User: The target is the GGDEF domain-containing protein from Pseudomonas, with this sequence: MPGVANDVTERQLAAHAAEHMAVTDLLTGVGNRRGLMKRLDQSMRIVESDPGYSCGLVMLDLDRFKQANDTYGHAVGDKVLQHVASLLTELGRQSDYVARLGGDEFVVLLEGTARREGIERVLDRFLQRVNEPIRIESGVEVSIGASLGVAILNRHAQSAEDLLQRADSAMYQAKHSGRNCYRFHNG
The minibinder to be changed starts as: DDDDDDDDDDEEEYERYLRENEDAFQRIFQQMIRDYEAENGLDAEERAILRKIFEKYMKRMFLQLRAQ

This is the structural model for those sequences.
Amino acid sequence: MPGVANDVTERQLAAHAAEHMAVTDLLTGVGNRRGLMKRLDQSMRIVESDPGYSCGLVMLDLDRFKQANDTYGHAVGDKVLQHVASLLTELGRQSDYVARLGGDEFVVLLEGTARREGIERVLDRFLQRVNEPIRIESGVEVSIGASLGVAILNRHAQSAEDLLQRADSAMYQAKHSGRNCYRFHNG
Amino acid sequence: DDDDDDDDDDEEEYERYLRENEDAFQRIFQQMIRDYEAENGLDAEERAILRKIFEKYMKRMFLQLRAQ
Repeated sequence: MPGVANDVTERQLAAHAAEHMAVTDLLTGVGNRRGLMKRLDQSMRIVESDPGYSCGLVMLDLDRFKQANDTYGHAVGDKVLQHVASLLTELGRQSDYVARLGGDEFVVLLEGTARREGIERVLDRFLQRVNEPIRIESGVEVSIGASLGVAILNRHAQSAEDLLQRADSAMYQAKHSGRNCYRFHNG
Repeated sequence: DDDDDDDDDDEEEYERYLRENEDAFQRIFQQMIRDYEAENGLDAEERAILRKIFEKYMKRMFLQLRAQ
């Protein structure tokens, strides 16, 4: 019965691959919006059951990314996005989660820490690294910044969407206070 | 007599695409393996099957990008 066993195995593996791709941003290899929402649902359950557990949600966009695309083309822009995804993954801990929502928007979930100083250290290092010129294989160097907003997942959060909206609001403040910085949402 | 020059150009362009995205694709595949192994066993034959499925997704992505 080798053909029957192989058919079942292949369908199980194909289903797994399909499920994985459904939560993965294929350009960057980090999670997508669906993957983020799944992880946030899990983290919200942990916060509810463990009073000492908390998370920092960081939303960011890249300063002047459209300008980089307009100047160098979308292929260079895609390389910039891949570089940023690698930086976020490198600077985070293994338990942290990185996702791209589309365009130049990323989200980082800093699991198990909501202490402001710890979050600030990660974001300061990220800003320092992303401000370094990005070398593209063609020899082009691209300079960008990032504007970031932070919201803390606590028991007052009503939903994952509410938490994302709070981080987005803080990110908007960062963009309009000079860019290339971060802000924490109050409340 | 049909000329298959387009197929050779596509293969070279696809190989360049794979090289340029190698780190991202390897990261995605390794995570896919780890996620499966968290709940299942995965022997060498099954890993090879999963790699072929993954490569089909990467080829599909390449063709979509070129068409647009």
Every structure and binding effect discussed here is a computed prediction; nothing has been measured.
Take A24V first. A24 sits in the binder's helix 1 and only grazes the target's L27 and T28. Should A24V be considered a predicted gain-of-binding variant?

Advisor: Yes, it is predicted to gain binding, so V24 joins the parent sequence. V24 packs against the target's T28 and Q82. The likely reason is size: valine offers more nonpolar surface than alanine.

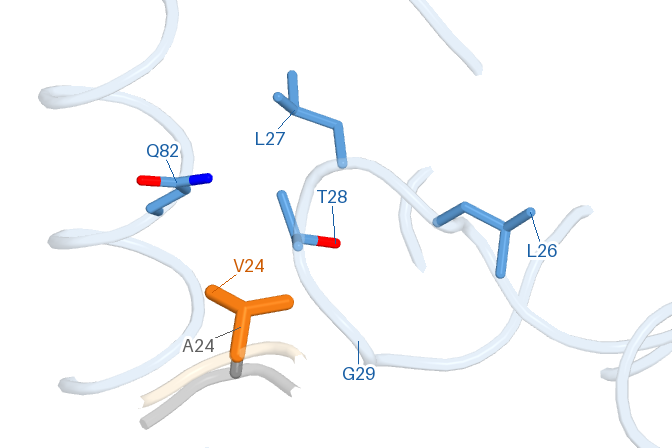
Close-up of A24V, with the old side chain in gray, the new one in orange and the target's L26, L27, T28, G29 and Q82 in blue. Here and below, any dashes link polar atoms that lie close in one sampled model; the text counts only contacts that most of the models share.

User: Next come R27K and Y36Q together, both in helix 1. R27's side chain hydrogen-bonds to the backbone of the target's T28, and Y36 packs on the target's L13 and H16. True or false: the pair changes predicted binding very little?

Advisor: False; predicted binding deteriorates, and by a lot, so the parent sequence stays as it was. K27 loses the hydrogen bond and just brushes the target's S86. Q36 still reaches L13 and H16, but without an aromatic ring, which may suit those neighbors less. The two mutations came together, so the loss can't be assigned to either.

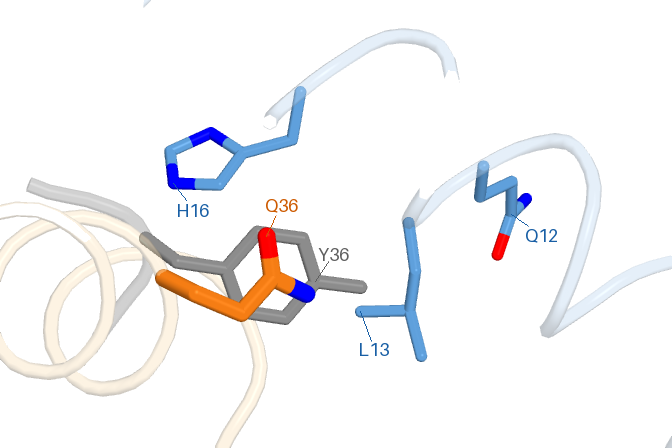
Close-up of Y36Q beside the target's Q12, L13 and H16.

User: Now E20R in helix 1 with M58V in helix 2. E20's backbone hydrogen-bonds to the target's K79, and in the starting design its side chain lies near the target's E137, another negative charge. M58 lightly touches the target's M21. How does this variant stack up against the parent sequence?

Advisor: It is predicted to come out ahead, and both mutations are carried forward. R20 keeps the backbone bond to K79, while V58 has no steady contact with the target. Replacing a negative charge near E137 with a positive one plausibly helps, though M58V's share is unknown.

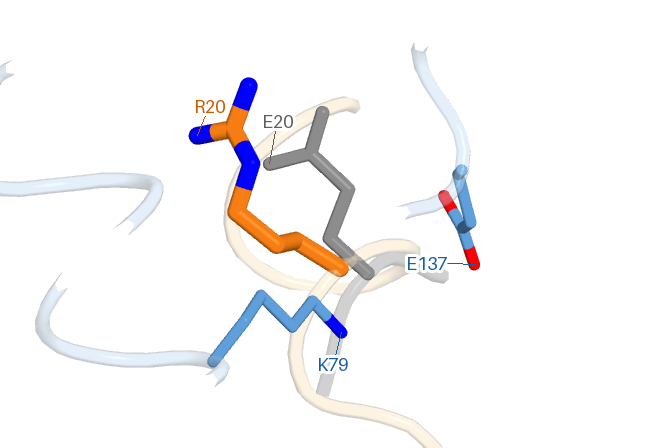
Close-up of E20R near the target's K79 and E137.

User: What about R27E with Y36M? In the current parent sequence R27 makes only slight contact with the target's T28, while Y36 still packs on L13 and H16. Where does the variant land in predicted binding?

Advisor: Far below the parent sequence, by prediction, so neither mutation is kept. E27 has no steady contact. M36 holds on to H16 but not L13, and the backbone bond from the binder's M32 to H16 disappears, although I28 now packs on the target's M21. Less contact around H16 and L13 fits the drop, but the pair can't be separated.

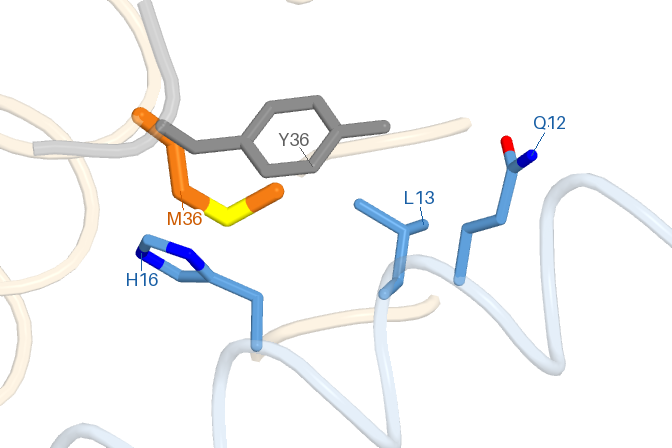
Close-up of Y36M beside the target's Q12, L13 and H16.

User: Y36 changes again in F25V plus Y36L, both in helix 1. F25 just touches the target's L26; Y36 has the same L13 and H16 contacts. Is this a predicted gain-of-binding variant?

Advisor: No, it is predicted to lose binding, and the parent sequence is unchanged. V25 has no steady contact, and L36 packs on H16 alone. There are gains elsewhere: Y17's side chain bonds to the backbone of L26, Y57 reaches A18 and M61 reaches M21. They apparently don't make up for the smaller, non-aromatic side chains, whichever of the two matters more.

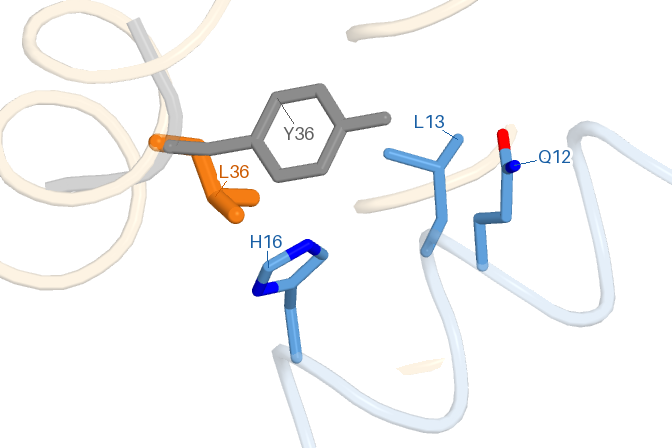
Close-up of Y36L beside the target's Q12, L13 and H16.

User: Back to position 24, alone this time: V24M. V24 packs on the target's T28 and Q82. True or false: predicted binding barely changes?

Advisor: False; it is predicted to deteriorate, so V24 stays. M24 packs on L27, T28 and G29 but gives up Q82. Meanwhile I28 loses L26 and E46 loses L13, though Y57 gains A18. The longer side chain may disturb its surroundings more than its own contacts repay.

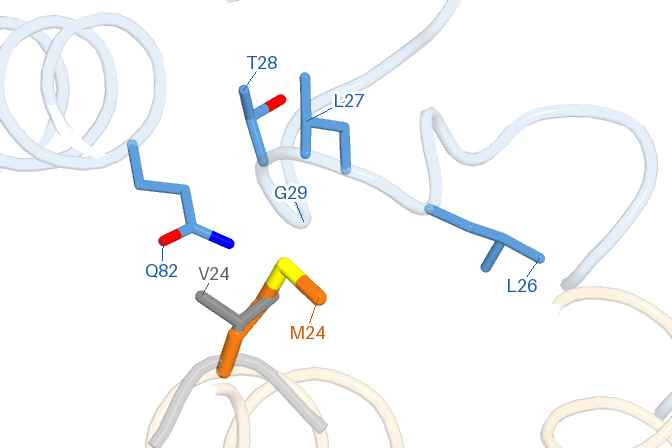
Close-up of V24M beside the target's L26, L27, T28, G29 and Q82.

User: F54N is another single mutation, in helix 2, where F54 packs on the target's M21. How does it compare with the parent sequence?

Advisor: It is predicted to fall far behind, and F54 is retained. N54 hardly meets M21, and the binder's M32 loses M21 too. I28 picks up M21 and a backbone bond to the target's H20, without rescuing the prediction. A small polar side chain is likely a poor substitute for a large aromatic one against methionine.

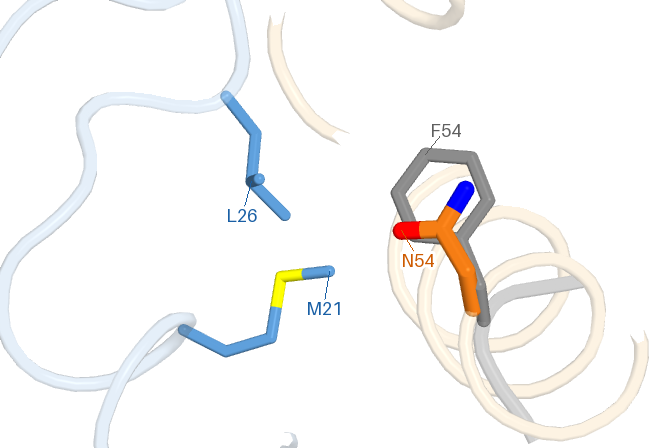
Close-up of F54N beside the target's M21 and L26.

User: Then I49E with M61Y, both in helix 2. I49 packs on the target's E10 and L13, and M61 packs on L26. Where does this variant land?

Advisor: About on par with the parent sequence, by prediction, so it isn't adopted. E49 keeps L13 but puts a negative charge near E10, Y61 still packs on L26, and D35 loses its hydrogen bond to the target's H20. The contacts don't explain why these changes cost so little; one mutation may offset the other.

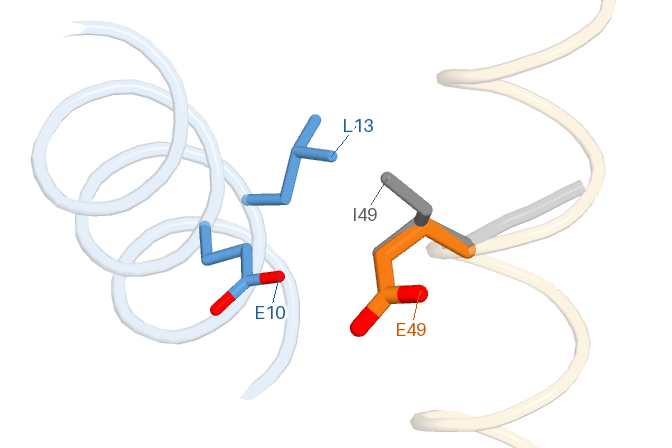
Close-up of I49E beside the target's E10 and L13.

User: Consider V24Q with Y36L. V24 packs on the target's T28 and Q82, Y36 on L13 and H16. Would this pair count as a predicted gain of binding?

Advisor: No, a large loss is predicted, and the parent sequence stands. Q24 keeps both contacts and adds a side-chain bond to the backbone of T28. L36, however, keeps only H16, and M32's backbone bond to H16 is lost, as is I28's packing on T24 and Q31's on H20. R20 gains A75 and D35 packs on H20. The lost contacts probably outweigh the new ones, but the two mutations remain entangled.

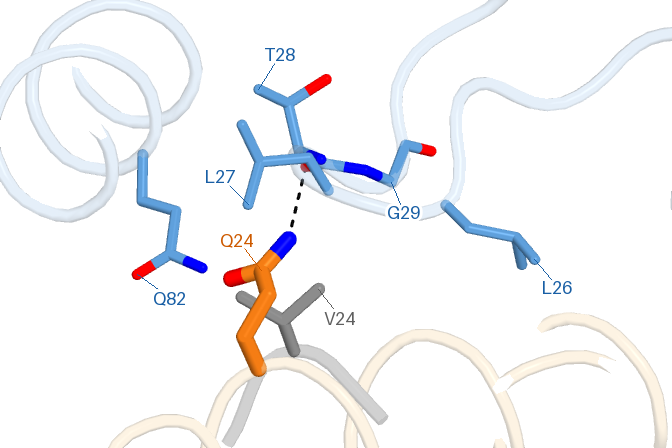
Close-up of V24Q beside the target's L26, L27, T28, G29 and Q82.

User: D35E in helix 1 comes with Y57F in helix 2. D35 hydrogen-bonds to the target's H20; Y57 packs on M21. True or false: predicted binding changes very little?

Advisor: True, so the parent sequence is kept. E35 retains the bond to H20, and F57 packs on A17, A18 and M21. Both swaps conserve character, acid for acid and aromatic for aromatic, which may be why little shifts.

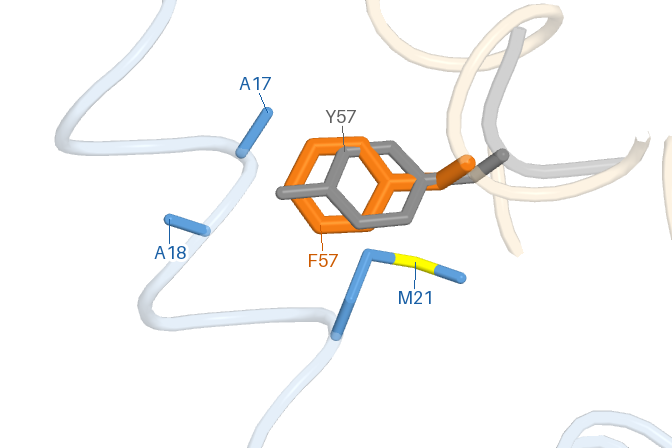
Close-up of Y57F beside the target's A17, A18 and M21.

User: D35E returns with Q31N, also in helix 1. Q31 packs on the target's H20, the same residue D35 bonds to. How does this pair stack up?

Advisor: Roughly level with the parent sequence in the prediction, and not carried forward. N31 is shorter and only skims H20, while E35 keeps its bond there. Q31's packing seems to matter little in this setting.

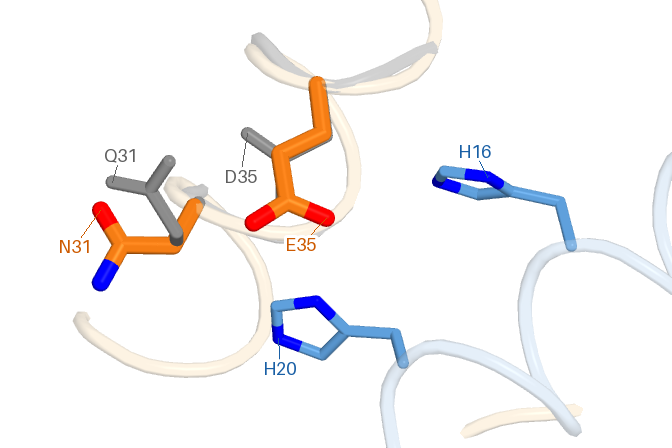
Close-up of Q31N and D35E beside the target's H16 and H20.

User: F25H is tested alone. F25 lightly touches the target's L26. Where does it land relative to the parent sequence?

Advisor: On par, according to the prediction, so F25 remains. H25 packs on L26, and its ring is still aromatic though more polar, which may be enough at a lightly used position.

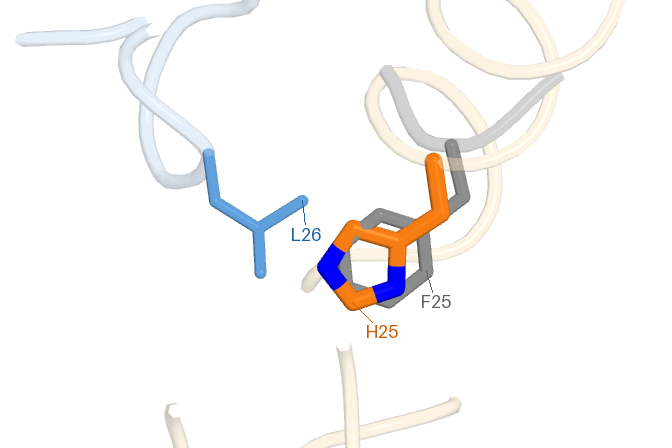
Close-up of F25H beside the target's L26.

User: F25W now comes with E46R. F25 has that same slight contact with L26, and E46, in helix 2, packs on the target's T9 and L13. Is it a predicted gain-of-binding variant?

Advisor: No, it is predicted to lose a great deal of binding, and both mutations are dropped. The binder also settles in a different pose: W25 packs on L13, A14 and A17, while R46 contacts H74 and D78, with a hydrogen bond to H74 and a salt bridge to D78. New attractive contacts evidently don't guarantee a better interface; the pair's bulk and reversed charge may disfavor the original placement.

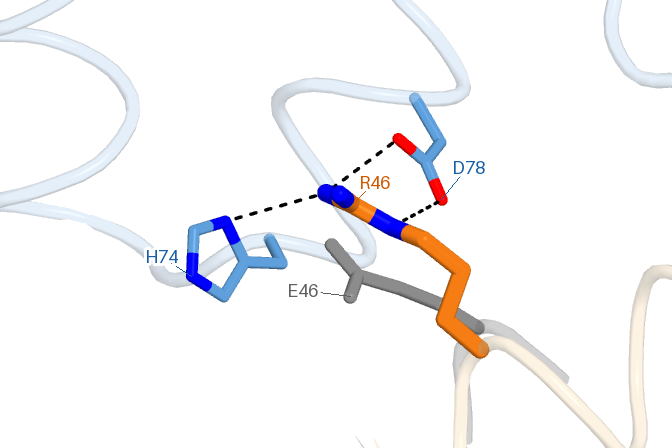
Close-up of E46R near the target's H74 and D78, with the old binder laid onto the new pose.

User: Next, I33A in helix 1 with M61H in helix 2. I33 has no steady contact with the target; M61 packs on L26. True or false: predicted binding hardly moves?

Advisor: False; it improves, and A33 and H61 enter the parent sequence. The contacts don't explain it. H61 still packs on L26, A33 touches nothing on the target, and Y57 gains A18, yet Q31 and D35 lose H20 and E46 loses L13. Neither mutation can be credited alone.

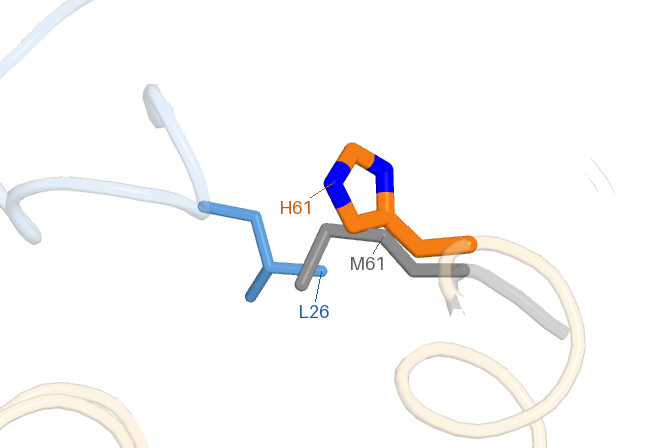
Close-up of M61H beside the target's L26.

User: M32Q in helix 1 is paired with E45F in helix 2. M32 bonds through its backbone to the target's H16 and packs on A17, H20 and M21; E45 barely meets N6. How does the variant compare?

Advisor: It is predicted to be behind the parent sequence, which stays put. Q32 keeps the backbone bond, A17 and H20, and adds a hydrogen bond to H20, but loses M21. F45 packs on N6. Polar glutamine probably suits M21 less well than methionine, though E45F may contribute.

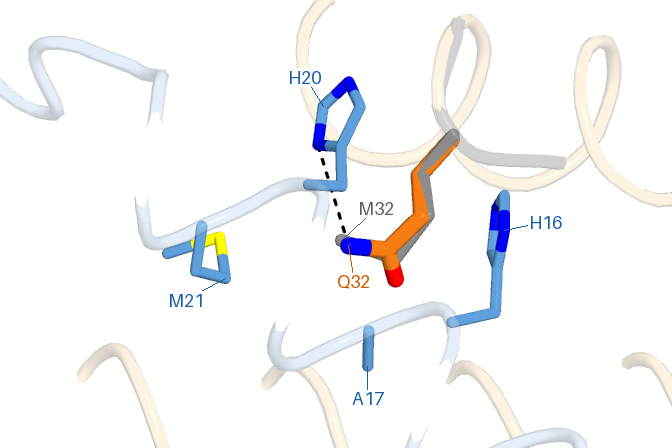
Close-up of M32Q beside the target's H16, A17, H20 and M21.

User: A44P and I49V are both in helix 2. A44 has no steady target contact, and I49 packs on E10 and L13. Where does this pair land?

Advisor: Level with the parent sequence, as predicted, so it is not taken up. P44 still makes no steady contact, and V49 keeps L13 but not E10. Valine is a slightly smaller nonpolar side chain, so a mild effect is plausible.

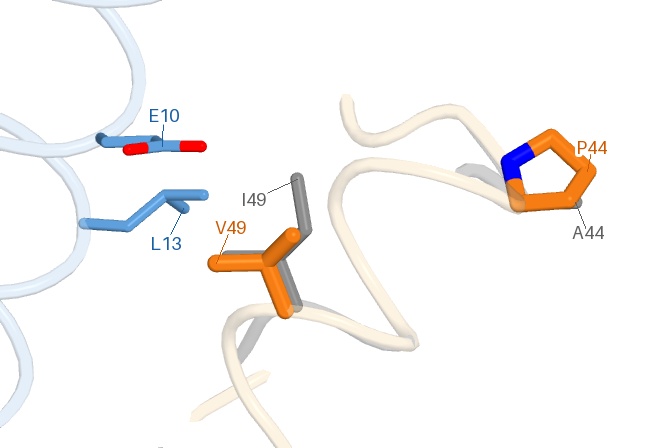
Close-up of I49V and A44P, with the target's E10 and L13.

User: And M32E with F54Y? M32 has the contacts just described, with H16, A17, H20 and M21, and F54 packs on M21. Is binding predicted to gain?

Advisor: No, it is predicted to lose binding, and the parent sequence holds. E32 keeps the backbone bond and packs on H16, A17 and H20, but not M21; Y54 still packs on M21. A charged side chain is probably a poor match for this largely nonpolar patch, though F54Y could share the blame.

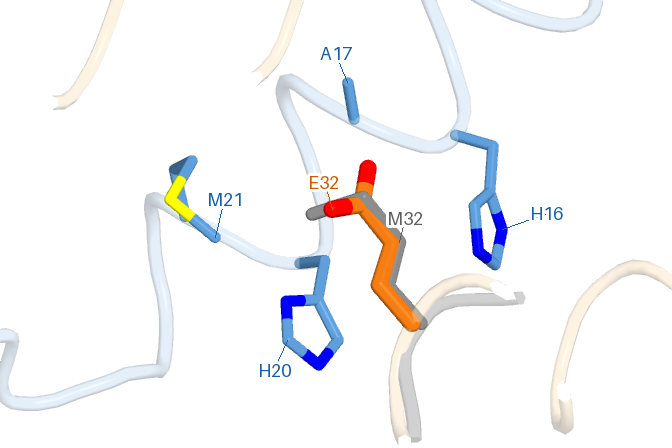
Close-up of M32E beside the target's H16, A17, H20 and M21.

User: Which sequence is the overall best, then?

Advisor: The one carrying A24V, E20R, M58V, I33A and M61H. It is predicted to bind far better than the starting design, with a confidently modelled interface: DDDDDDDDDDEEEYERYLRRNEDVFQRIFQQMARDYEAENGLDAEERAILRKIFEKYVKRHFLQLRAQ

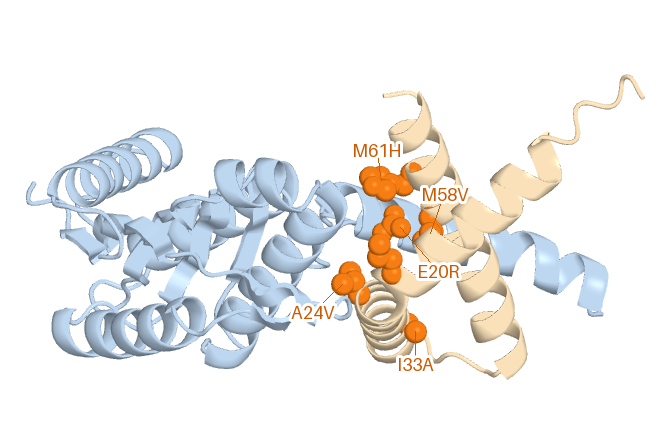
The whole final complex, with the target in pale blue, the binder in pale orange and the side chains that differ from the start as orange spheres.

User: What does this target want from a binder?

Advisor: The predictions favor two helices presenting nonpolar and aromatic side chains to the target's L13, A14, A17, M21 and L26, with H16 and H20 alongside. F54 has the clearest case: asparagine alone is very costly. Y36 looks important too, since Q, M and L all appear in losing variants, though always with a second mutation. M32 is best left nonpolar, as both Q and E accompany losses.

Position 24 favors a mid-sized nonpolar residue: valine beats alanine, and methionine overshoots. At position 20, arginine looks better than glutamate near E137, with M58V as a possible contributor. R27 is worth keeping, but its replacements were only tried alongside changes at Y36.

Other positions are more forgiving. F25 accepts histidine, and the changes tried at Q31, D35, I49 and Y57 leave predicted binding level, albeit mostly in pairs. Position 61 needs something that packs on L26, and histidine is part of the best design.

What to avoid is polar or charged side chains facing M21, loss of the aromatic ring at position 36, and F25W with E46R, which shifts the whole pose. Above all, one added hydrogen bond is no substitute for a well-packed nonpolar surface.